The target was a glycosyltransferase from Actinomycetota, and the sequence used may be a single domain of it.

Target sequence: MTSYGQRVSRVHLAIESVGRGTLKPSRLILWLDDPEAFRALPRELVRLQARGLEVRLTENLGPHTKYYPYVASLQAHHLPLVTADDDIVYPRRWLHALYASYLAHPLDISCHWANRVKTGDNTIADYAQWLPCRSTEPRSDHFALGVSGVIYPPMMLDALARLGTRFTVVSPTADDIWLHWAALQTGLHIRQVSKTPRHFPLIPGTQQVTLRAGNVEQNGNDRWISGLYTAEDLQLLTAVPTRG

Starting binder, a nanobody, with both chains numbered sequentially from the first residue shown: QVQLVESGGGSVQAGGSLRLSCAASGTTLDDYFMGWFRQAPGKEREGVAALDARSGTTYYADSVKGRFTVSLDNAKNTVYLQMNSLKPEDTALYYCAAIFFDDNSPTELNFKRYWGQGTQVTVSA

In silico complex, binder last:
Amino acid sequence: MTSYGQRVSRVHLAIESVGRGTLKPSRLILWLDDPEAFRALPRELVRLQARGLEVRLTENLGPHTKYYPYVASLQAHHLPLVTADDDIVYPRRWLHALYASYLAHPLDISCHWANRVKTGDNTIADYAQWLPCRSTEPRSDHFALGVSGVIYPPMMLDALARLGTRFTVVSPTADDIWLHWAALQTGLHIRQVSKTPRHFPLIPGTQQVTLRAGNVEQNGNDRWISGLYTAEDLQLLTAVPTRG
Amino acid sequence: QVQLVESGGGSVQAGGSLRLSCAASGTTLDDYFMGWFRQAPGKEREGVAALDARSGTTYYADSVKGRFTVSLDNAKNTVYLQMNSLKPEDTALYYCAAIFFDDNSPTELNFKRYWGQGTQVTVSA
Repeated sequence: MTSYGQRVSRVHLAIESVGRGTLKPSRLILWLDDPEAFRALPRELVRLQARGLEVRLTENLGPHTKYYPYVASLQAHHLPLVTADDDIVYPRRWLHALYASYLAHPLDISCHWANRVKTGDNTIADYAQWLPCRSTEPRSDHFALGVSGVIYPPMMLDALARLGTRFTVVSPTADDIWLHWAALQTGLHIRQVSKTPRHFPLIPGTQQVTLRAGNVEQNGNDRWISGLYTAEDLQLLTAVPTRG
Repeated sequence: QVQLVESGGGSVQAGGSLRLSCAASGTTLDDYFMGWFRQAPGKEREGVAALDARSGTTYYADSVKGRFTVSLDNAKNTVYLQMNSLKPEDTALYYCAAIFFDDNSPTELNFKRYWGQGTQVTVSA
């Protein structure tokens, strides 16, 4: 999890929602990129540190800050990584559902919300045209949205470690695109844990997440998509059968 | 020119064993992710087992854990898939893949992905 600016004063609500779940994470890490915020933590975060929260200082990697410092911190990965946003109140079974899917399918990426990458006319269609996934089947054309949380298996983490910080050039503001592209390169499939994709409540008084609503953001996503995915990647996406 | 050539496929009865080989030429495998994938008719290619040649870490699909073992022989430049206790559901075309991320440029995305042509495994009841 990462947080910044005014969100740091309220992120404890998201952390508490994860900590109150039916399944507890073995580690819960908050990555901060602001040295002043790190030196002067809100009292709520200090109390959570006494209860086992790790608060760590790292460089600003934009949206990649929530996962990449962890990936880089180990030479090899043996545990899955779950990503979470700093402005969501997660339900009690949120982590349990992701972890149960990982245990059953240790070579799949699992999420609560996926969109389907739309292809046509030998191209990837604009990001805004991608519709929500209505299946629990694992597919390479499923695009996991970080906002609802994602669990990444150790093989994915080791591949991300090998890729290093190249996302700073090819996808600096769009971690979901980088993570899907990396999954496609490894042959790992993306599984939505339920037939209906799920969003969860925002923390009151936080800036609403507009990543799916903003035209500027959608144009930025299509810029990164056009520069990142190759003709071979398109062939992999179009070869995905509708029925097994 | 990098080439991957699978061998060791064939027909076997349920409960039997096969050993697949993936011999590489044109590169050494010591820095690759090596993967075994399979594809049944009308299905998407799925991962079966993988090995990070740099760390020696292995990964398995739940359906093959305890039955299949992936290994690398650096001297022979060959990846193996030992398949024991075979089931009819294991029937597929099996592919070897090698994935390399080139570290020579910190700003360019250079990766290489190679596939073999596949070897058929058929498990009869």

Every structure and every effect on binding described here was computed, and none was measured.

When Thr57 to Tyr, Ile99 to Gly and Ser105 to Leu were introduced together into the starting design, predicted binding declined sharply, and the starting design remained the incumbent. Thr57, in CDR2, had made only marginal contact with the target's Ala76, His78 and Asp158. In CDR3, Ile99 had rested against the target's Thr186, and Ser105 had hydrogen-bonded through its backbone to the target's Arg166. The model placed the variant without confidence, so no new contacts could be read for any of the three residues. Glycine has no side chain with which to replace the hydrophobic contact of Ile99, which may have contributed, but the three effects could not be separated.

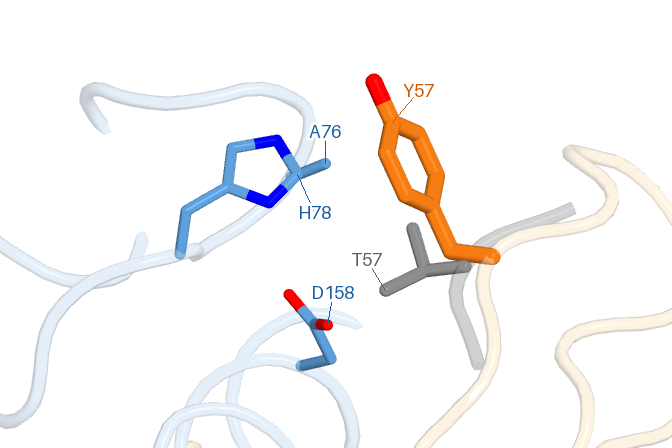
Close-up of the Thr57 to Tyr edit, with the variant laid onto the earlier design's pose, showing the old side chain in gray, the new one in orange and the target's Ala76, His78 and Asp158 in blue. Dashes in these pictures mark polar contacts in a single prediction; a bond that most other predictions lack is treated as absent in the text.

Modeling suggested that, upon the change of Phe101 to Ile, the binder retained its affinity for the target, with no clear gain or loss, and the incumbent was kept. Phe101, in CDR3, had lain against the target's Arg162 and Leu163. Isoleucine kept both neighbors and added Ala159. Elsewhere, the binder's Asp103 came into contact with Arg162, and its Arg113 gained a side-chain hydrogen bond to the backbone of Gln185 and a contact with Leu236. Against this, the binder's Glu44, a framework residue, lost its hydrogen bonds to the target's Ser140 and His189. The gains and losses may have offset one another, which would fit the unchanged prediction.

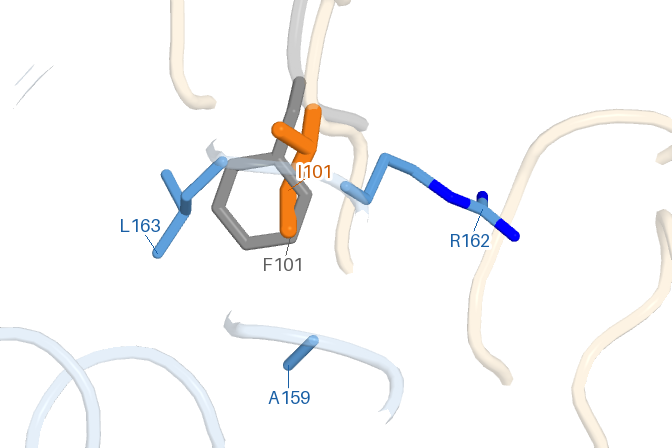
Close-up of the Phe101 to Ile edit, with the target's Ala159, Arg162 and Leu163.

The Ser105 to Asn edit was predicted to help binding, by a plain margin, and the variant became the new incumbent. Position 105, in CDR3, was joined to the target by a hydrogen bond from the binder's backbone to Arg166, and that bond was present both before and after the edit. The new side chain made no listed contact of its own. The contacts therefore did not explain the gain.

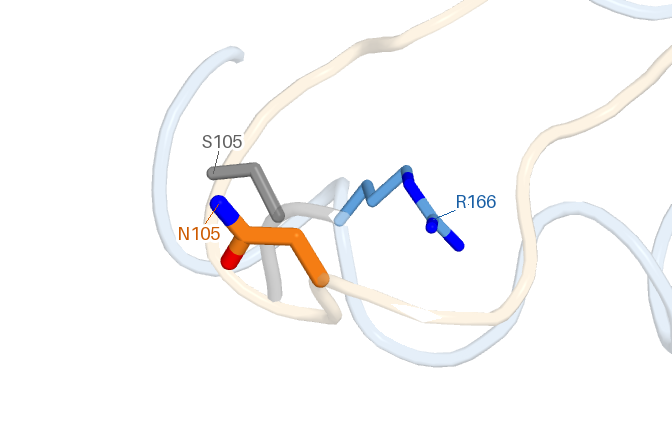
Close-up of the Ser105 to Asn edit, with the target's Arg166.

When Asn105 to Asp, Phe111 to Val and Arg113 to Lys, all in CDR3, were introduced together into the incumbent, predicted binding improved plainly, and all three edits were carried forward. Asp105 kept the backbone hydrogen bond to the target's Arg166. Val111 lay against both Trp181 and Gln185, whereas Phe111 had touched only Gln185 in the incumbent. Lys113 preserved the salt bridge with the target's Asp233 and the side-chain hydrogen bond to Gln185, although the bond that Arg113 had made to the backbone of Gln185 was gone. An acidic side chain near Arg166 is favorable on grounds of charge and may have helped, but the gain belonged to the three edits jointly.

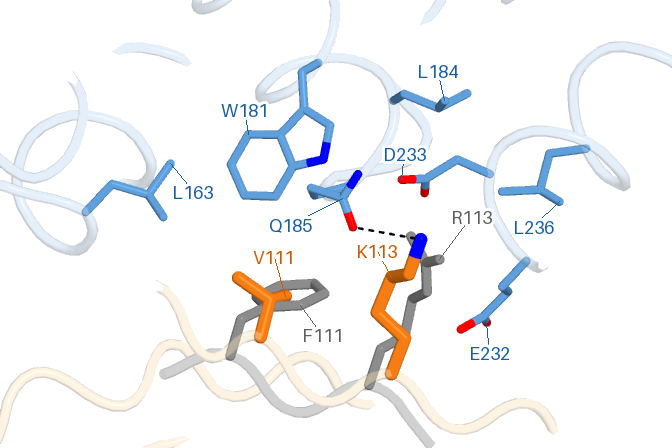
Close-up of the Phe111 to Val and Arg113 to Lys edits, with the target's Leu163, Trp181, Leu184, Gln185, Glu232, Asp233 and Leu236.

Modeling suggested that, upon the change of Asp105 to Trp, the binder lost affinity for the target, by a plain margin, and the incumbent was retained. The backbone hydrogen bond from position 105 to the target's Arg166 disappeared. In its place, the large aromatic side chain lay against Thr165 and Arg166. The new contact apparently did not make up for the lost bond, which serine, asparagine and aspartate had all preserved at this position.

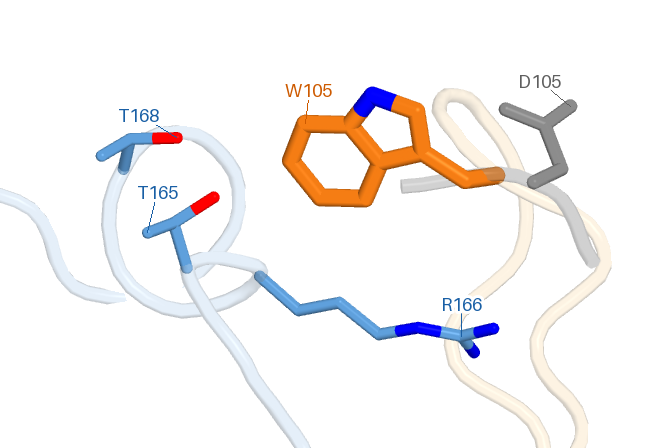
Close-up of the Asp105 to Trp edit, with the target's Thr165, Arg166 and Thr168.

The paired edits Phe33 to Tyr and Asp52 to Glu were predicted to hurt binding badly, and neither was carried forward. Phe33, in CDR1, had been in contact with the target's Asp158, Ala159 and Arg162. Asp52, in CDR2, had formed a salt bridge with the same Arg162 while lying near the like-charged Asp158. The model gave no trustworthy placement for the variant, so the fate of these contacts was unknown. Glutamate keeps the negative charge of aspartate, so loss of charge could not be the reason. Both edits enlarge the side chain, and a shortage of space was one possibility, though the pair did not show which edit mattered.

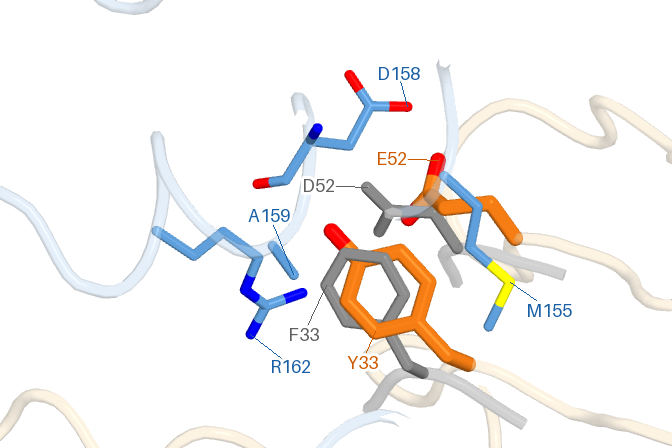
Close-up of the Phe33 to Tyr and Asp52 to Glu edits, with the target's Met155, Asp158, Ala159 and Arg162.

When Arg54 to Tyr was introduced into the incumbent, predicted binding declined sharply, and the edit was dropped. Arg54, in CDR2, had lain against the target's Arg162 despite the like charges of the two residues. Removing one of those charges might have been expected to ease the repulsion, yet the prediction went the other way. The pose of the variant was too uncertain to show what tyrosine did there, and the known contacts did not explain the loss.

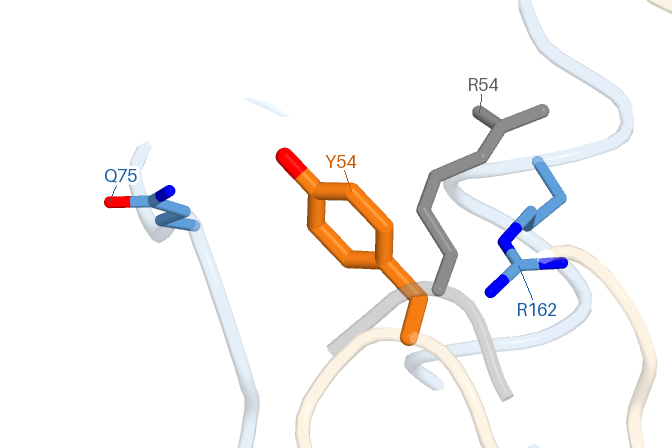
Close-up of the Arg54 to Tyr edit, with the target's Gln75 and Arg162.

Modeling suggested that, upon the change of Phe101 to Ile, now made in the incumbent carrying Asp105, Val111 and Lys113, the binder gained affinity for the target. The margin was plain, and the variant became the new incumbent. Both side chains rested against the target's Ala159, Arg162 and Leu163, so the direct contacts of position 101 were unchanged. The binder's Asp103 again came to lie against Arg162, a pairing of opposite charges that may have helped. Glu44 again lost its hydrogen bonds to Ser140, along with a contact with His189. The same edit had been neutral in the starting design, so its predicted value seemed to depend on the surrounding sequence, for reasons the contacts did not reveal.

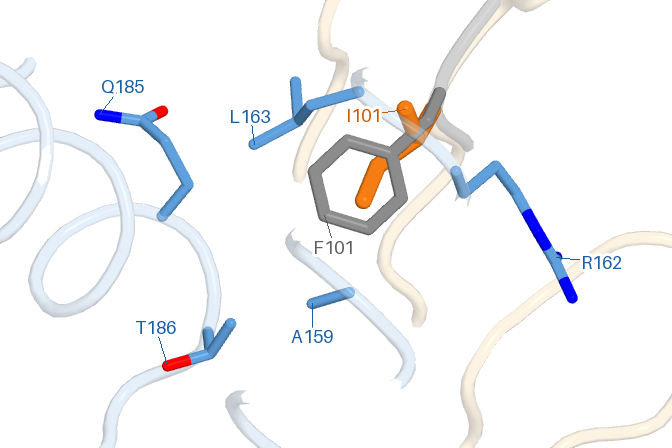
Close-up of the Phe101 to Ile edit in the later incumbent, with the target's Ala159, Arg162, Leu163, Gln185 and Thr186.

The Leu109 to Phe edit was predicted to hurt binding badly, and the incumbent stood. Leu109, in CDR3, had been in contact with the target's Arg166, Val170, Trp178 and Trp181. Phenylalanine kept Arg166 and both tryptophans and reached Leu228, but it lost Val170. The binder's Glu44 also came near the target's Glu137, which has the same charge. The bulkier aromatic ring probably suited this hydrophobic site less well than leucine did, even though most of the neighbors were the same.

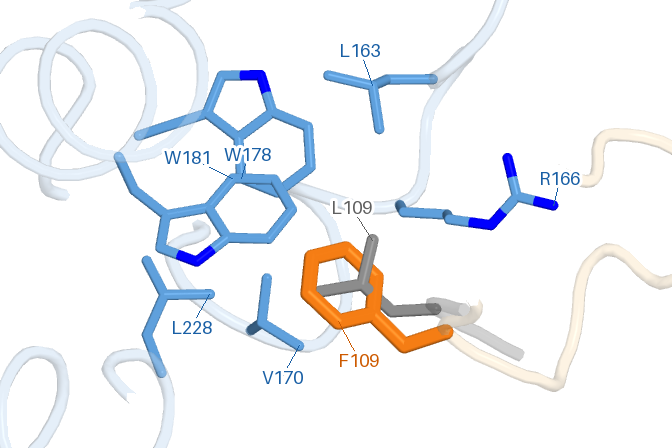
Close-up of the Leu109 to Phe edit, with the target's Leu163, Arg166, Val170, Trp178, Trp181 and Leu228.

When Asn104 to Ser and Glu108 to Val, both in CDR3, were introduced together into the incumbent, predicted binding improved plainly, and both edits were carried forward. Residue 104 lay at the margin of the interface, with only slight contact with the target's Arg166 before and after. Position 108 kept its hydrogen bond from the binder's backbone to Arg166, a bond that does not rely on the side chain. The listed contacts were thus unchanged and did not account for the gain, which could not be assigned to either edit alone.

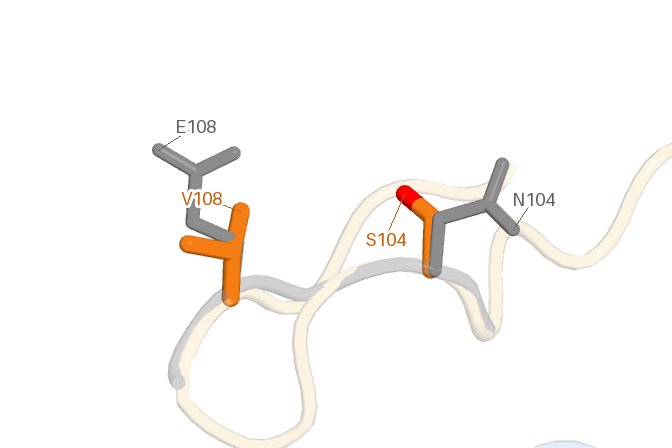
Close-up of the Asn104 to Ser and Glu108 to Val edits, with no target residue close enough to be drawn.

Modeling suggested that, upon the change of Leu109 to Gly, the binder lost a great deal of affinity for the target, and the edit was not kept. The side-chain contacts with Val170, Trp178 and Trp181 vanished. Several hydrogen bonds appeared instead: from the backbone of Gly109 to the target's Arg166, between the backbone of the binder's Pro106 and those of Thr165 and Arg166, and from Glu44 to His189. Asp105 lost its own bond to Arg166. The new polar contacts probably could not replace the hydrophobic contact that leucine had supplied.

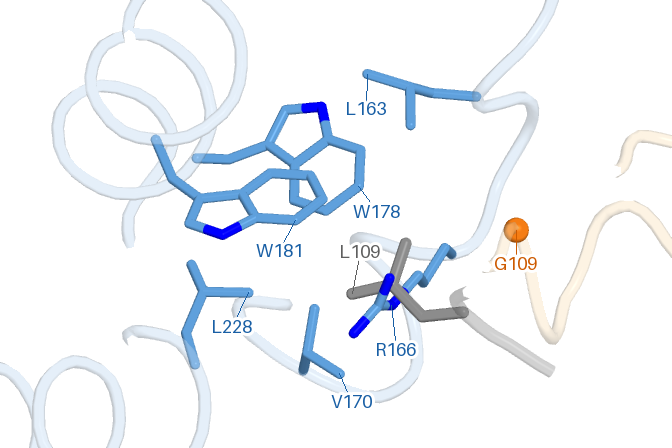
Close-up of the Leu109 to Gly edit, with the target's Leu163, Arg166, Val170, Trp178, Trp181 and Leu228.

The combined edits Phe33 to Glu, Arg54 to His and Asp103 to Trp were predicted to hurt binding badly, and none was adopted. In the incumbent, all three residues had met the target's Arg162, and Phe33 had also touched Asp158 and Ala159. The variant could not be placed with confidence, so its contacts remained unknown. Glutamate at position 33 would put a negative charge close to the target's Asp158, which may have been unfavorable, but the edits were not separated.

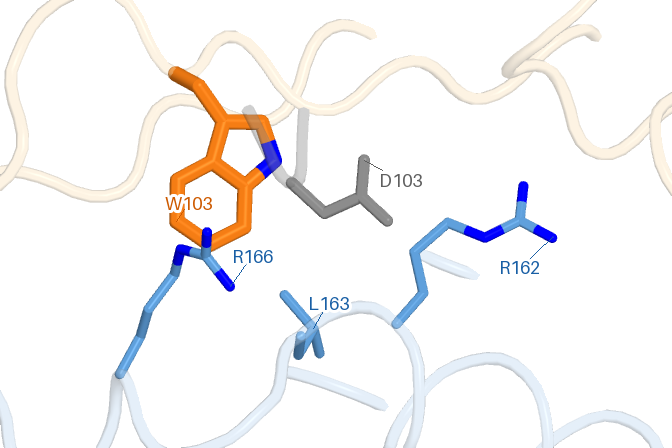
Close-up of the Asp103 to Trp edit, with the variant laid onto the earlier design's pose and the target's Arg162, Leu163 and Arg166 drawn.

When Phe33 to Leu was introduced into the incumbent, predicted binding declined plainly, and phenylalanine was retained. Leucine still touched the target's Ala159 and Arg162 but lost Asp158. The binder's Arg45, in the framework, gained hydrogen bonds to the backbone of Gly187 and to His189, while Asp62 lost its contact with Pro106 and Asp103 its contact with Arg162. The smaller, non-aromatic side chain probably filled this site less completely.

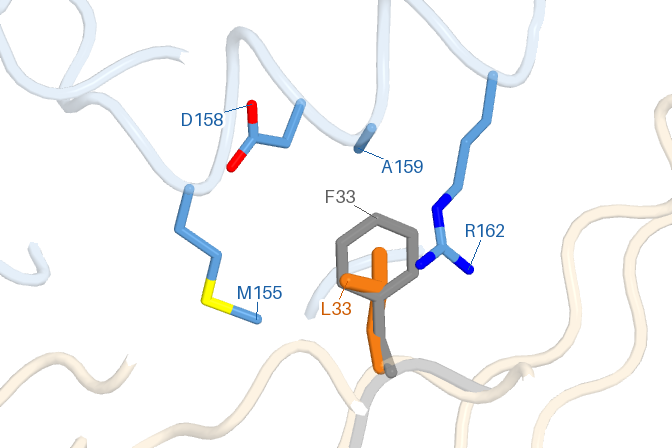
Close-up of the Phe33 to Leu edit, with the target's Met155, Asp158, Ala159 and Arg162.

Modeling suggested that, upon the change of Ile99 to Arg, the binder lost a great deal of affinity for the target, and the incumbent was unchanged. Ile99 had rested against the target's Thr186. No reliable pose was obtained for the variant, so the position of the arginine was unknown. A long, charged side chain was probably a poor substitute for a compact hydrophobic one at this point.

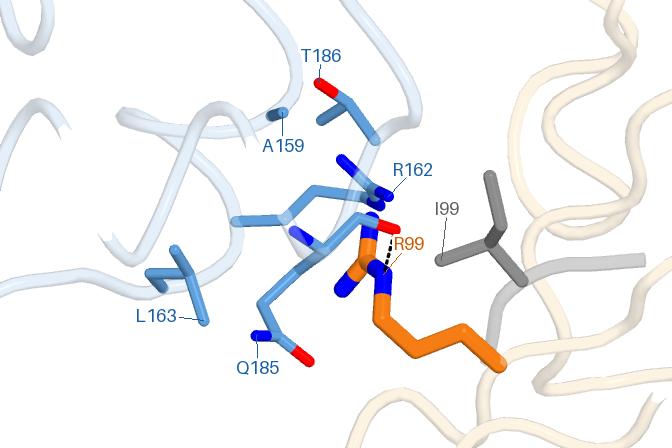
Close-up of the Ile99 to Arg edit, with the target's Ala159, Arg162, Leu163, Gln185 and Thr186.

The best design overall was therefore the incumbent carrying Ile101, Ser104, Asp105, Val108, Val111 and Lys113, and it was predicted to bind far better than the starting design.

Final binder: QVQLVESGGGSVQAGGSLRLSCAASGTTLDDYFMGWFRQAPGKEREGVAALDARSGTTYYADSVKGRFTVSLDNAKNTVYLQMNSLKPEDTALYYCAAIFIDDSDPTVLNVKKYWGQGTQVTVSA

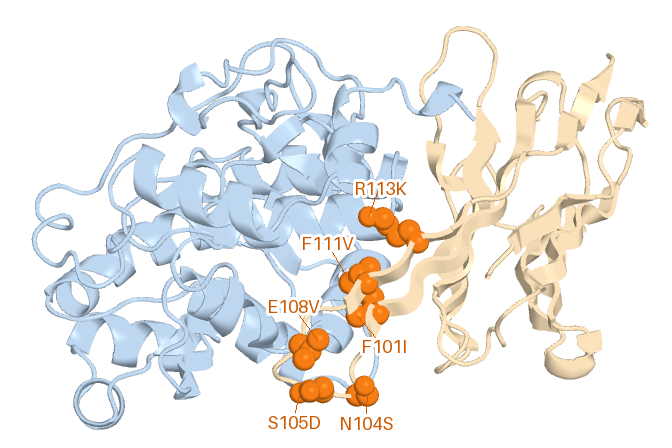
The whole final complex, with the target in pale blue, the binder in pale orange and the side chains that differ from the starting design as orange spheres.

Taken together, the predictions favored a binder that meets this target with a hydrophobic CDR3 framed by charged residues. Position 109 carried the clearest lesson: it needed leucine against Val170, Trp178 and Trp181, and both a larger ring and the loss of the side chain were costly. Position 99 appeared to need a compact hydrophobic residue beside Thr186; arginine failed there alone, and glycine failed in company. Position 101 accepted isoleucine or phenylalanine, with isoleucine favored only in the later background. Position 33 favored phenylalanine, since leucine was worse alone and tyrosine and glutamate appeared only in combinations that failed.

Around Arg162, the predictions favored keeping Asp52, which forms a salt bridge with it, and Arg54, although the benefit of Arg54 was unexplained. Near Arg166, position 105 favored a small polar or acidic residue that preserved the backbone hydrogen bond, and tryptophan was best avoided. At the far end of the loop, Val111 beside Trp181 and Gln185, and a basic residue at 113 facing Asp233, belonged to a successful combination, though their separate contributions remained unknown. The same doubt applied to Ser104 and Val108.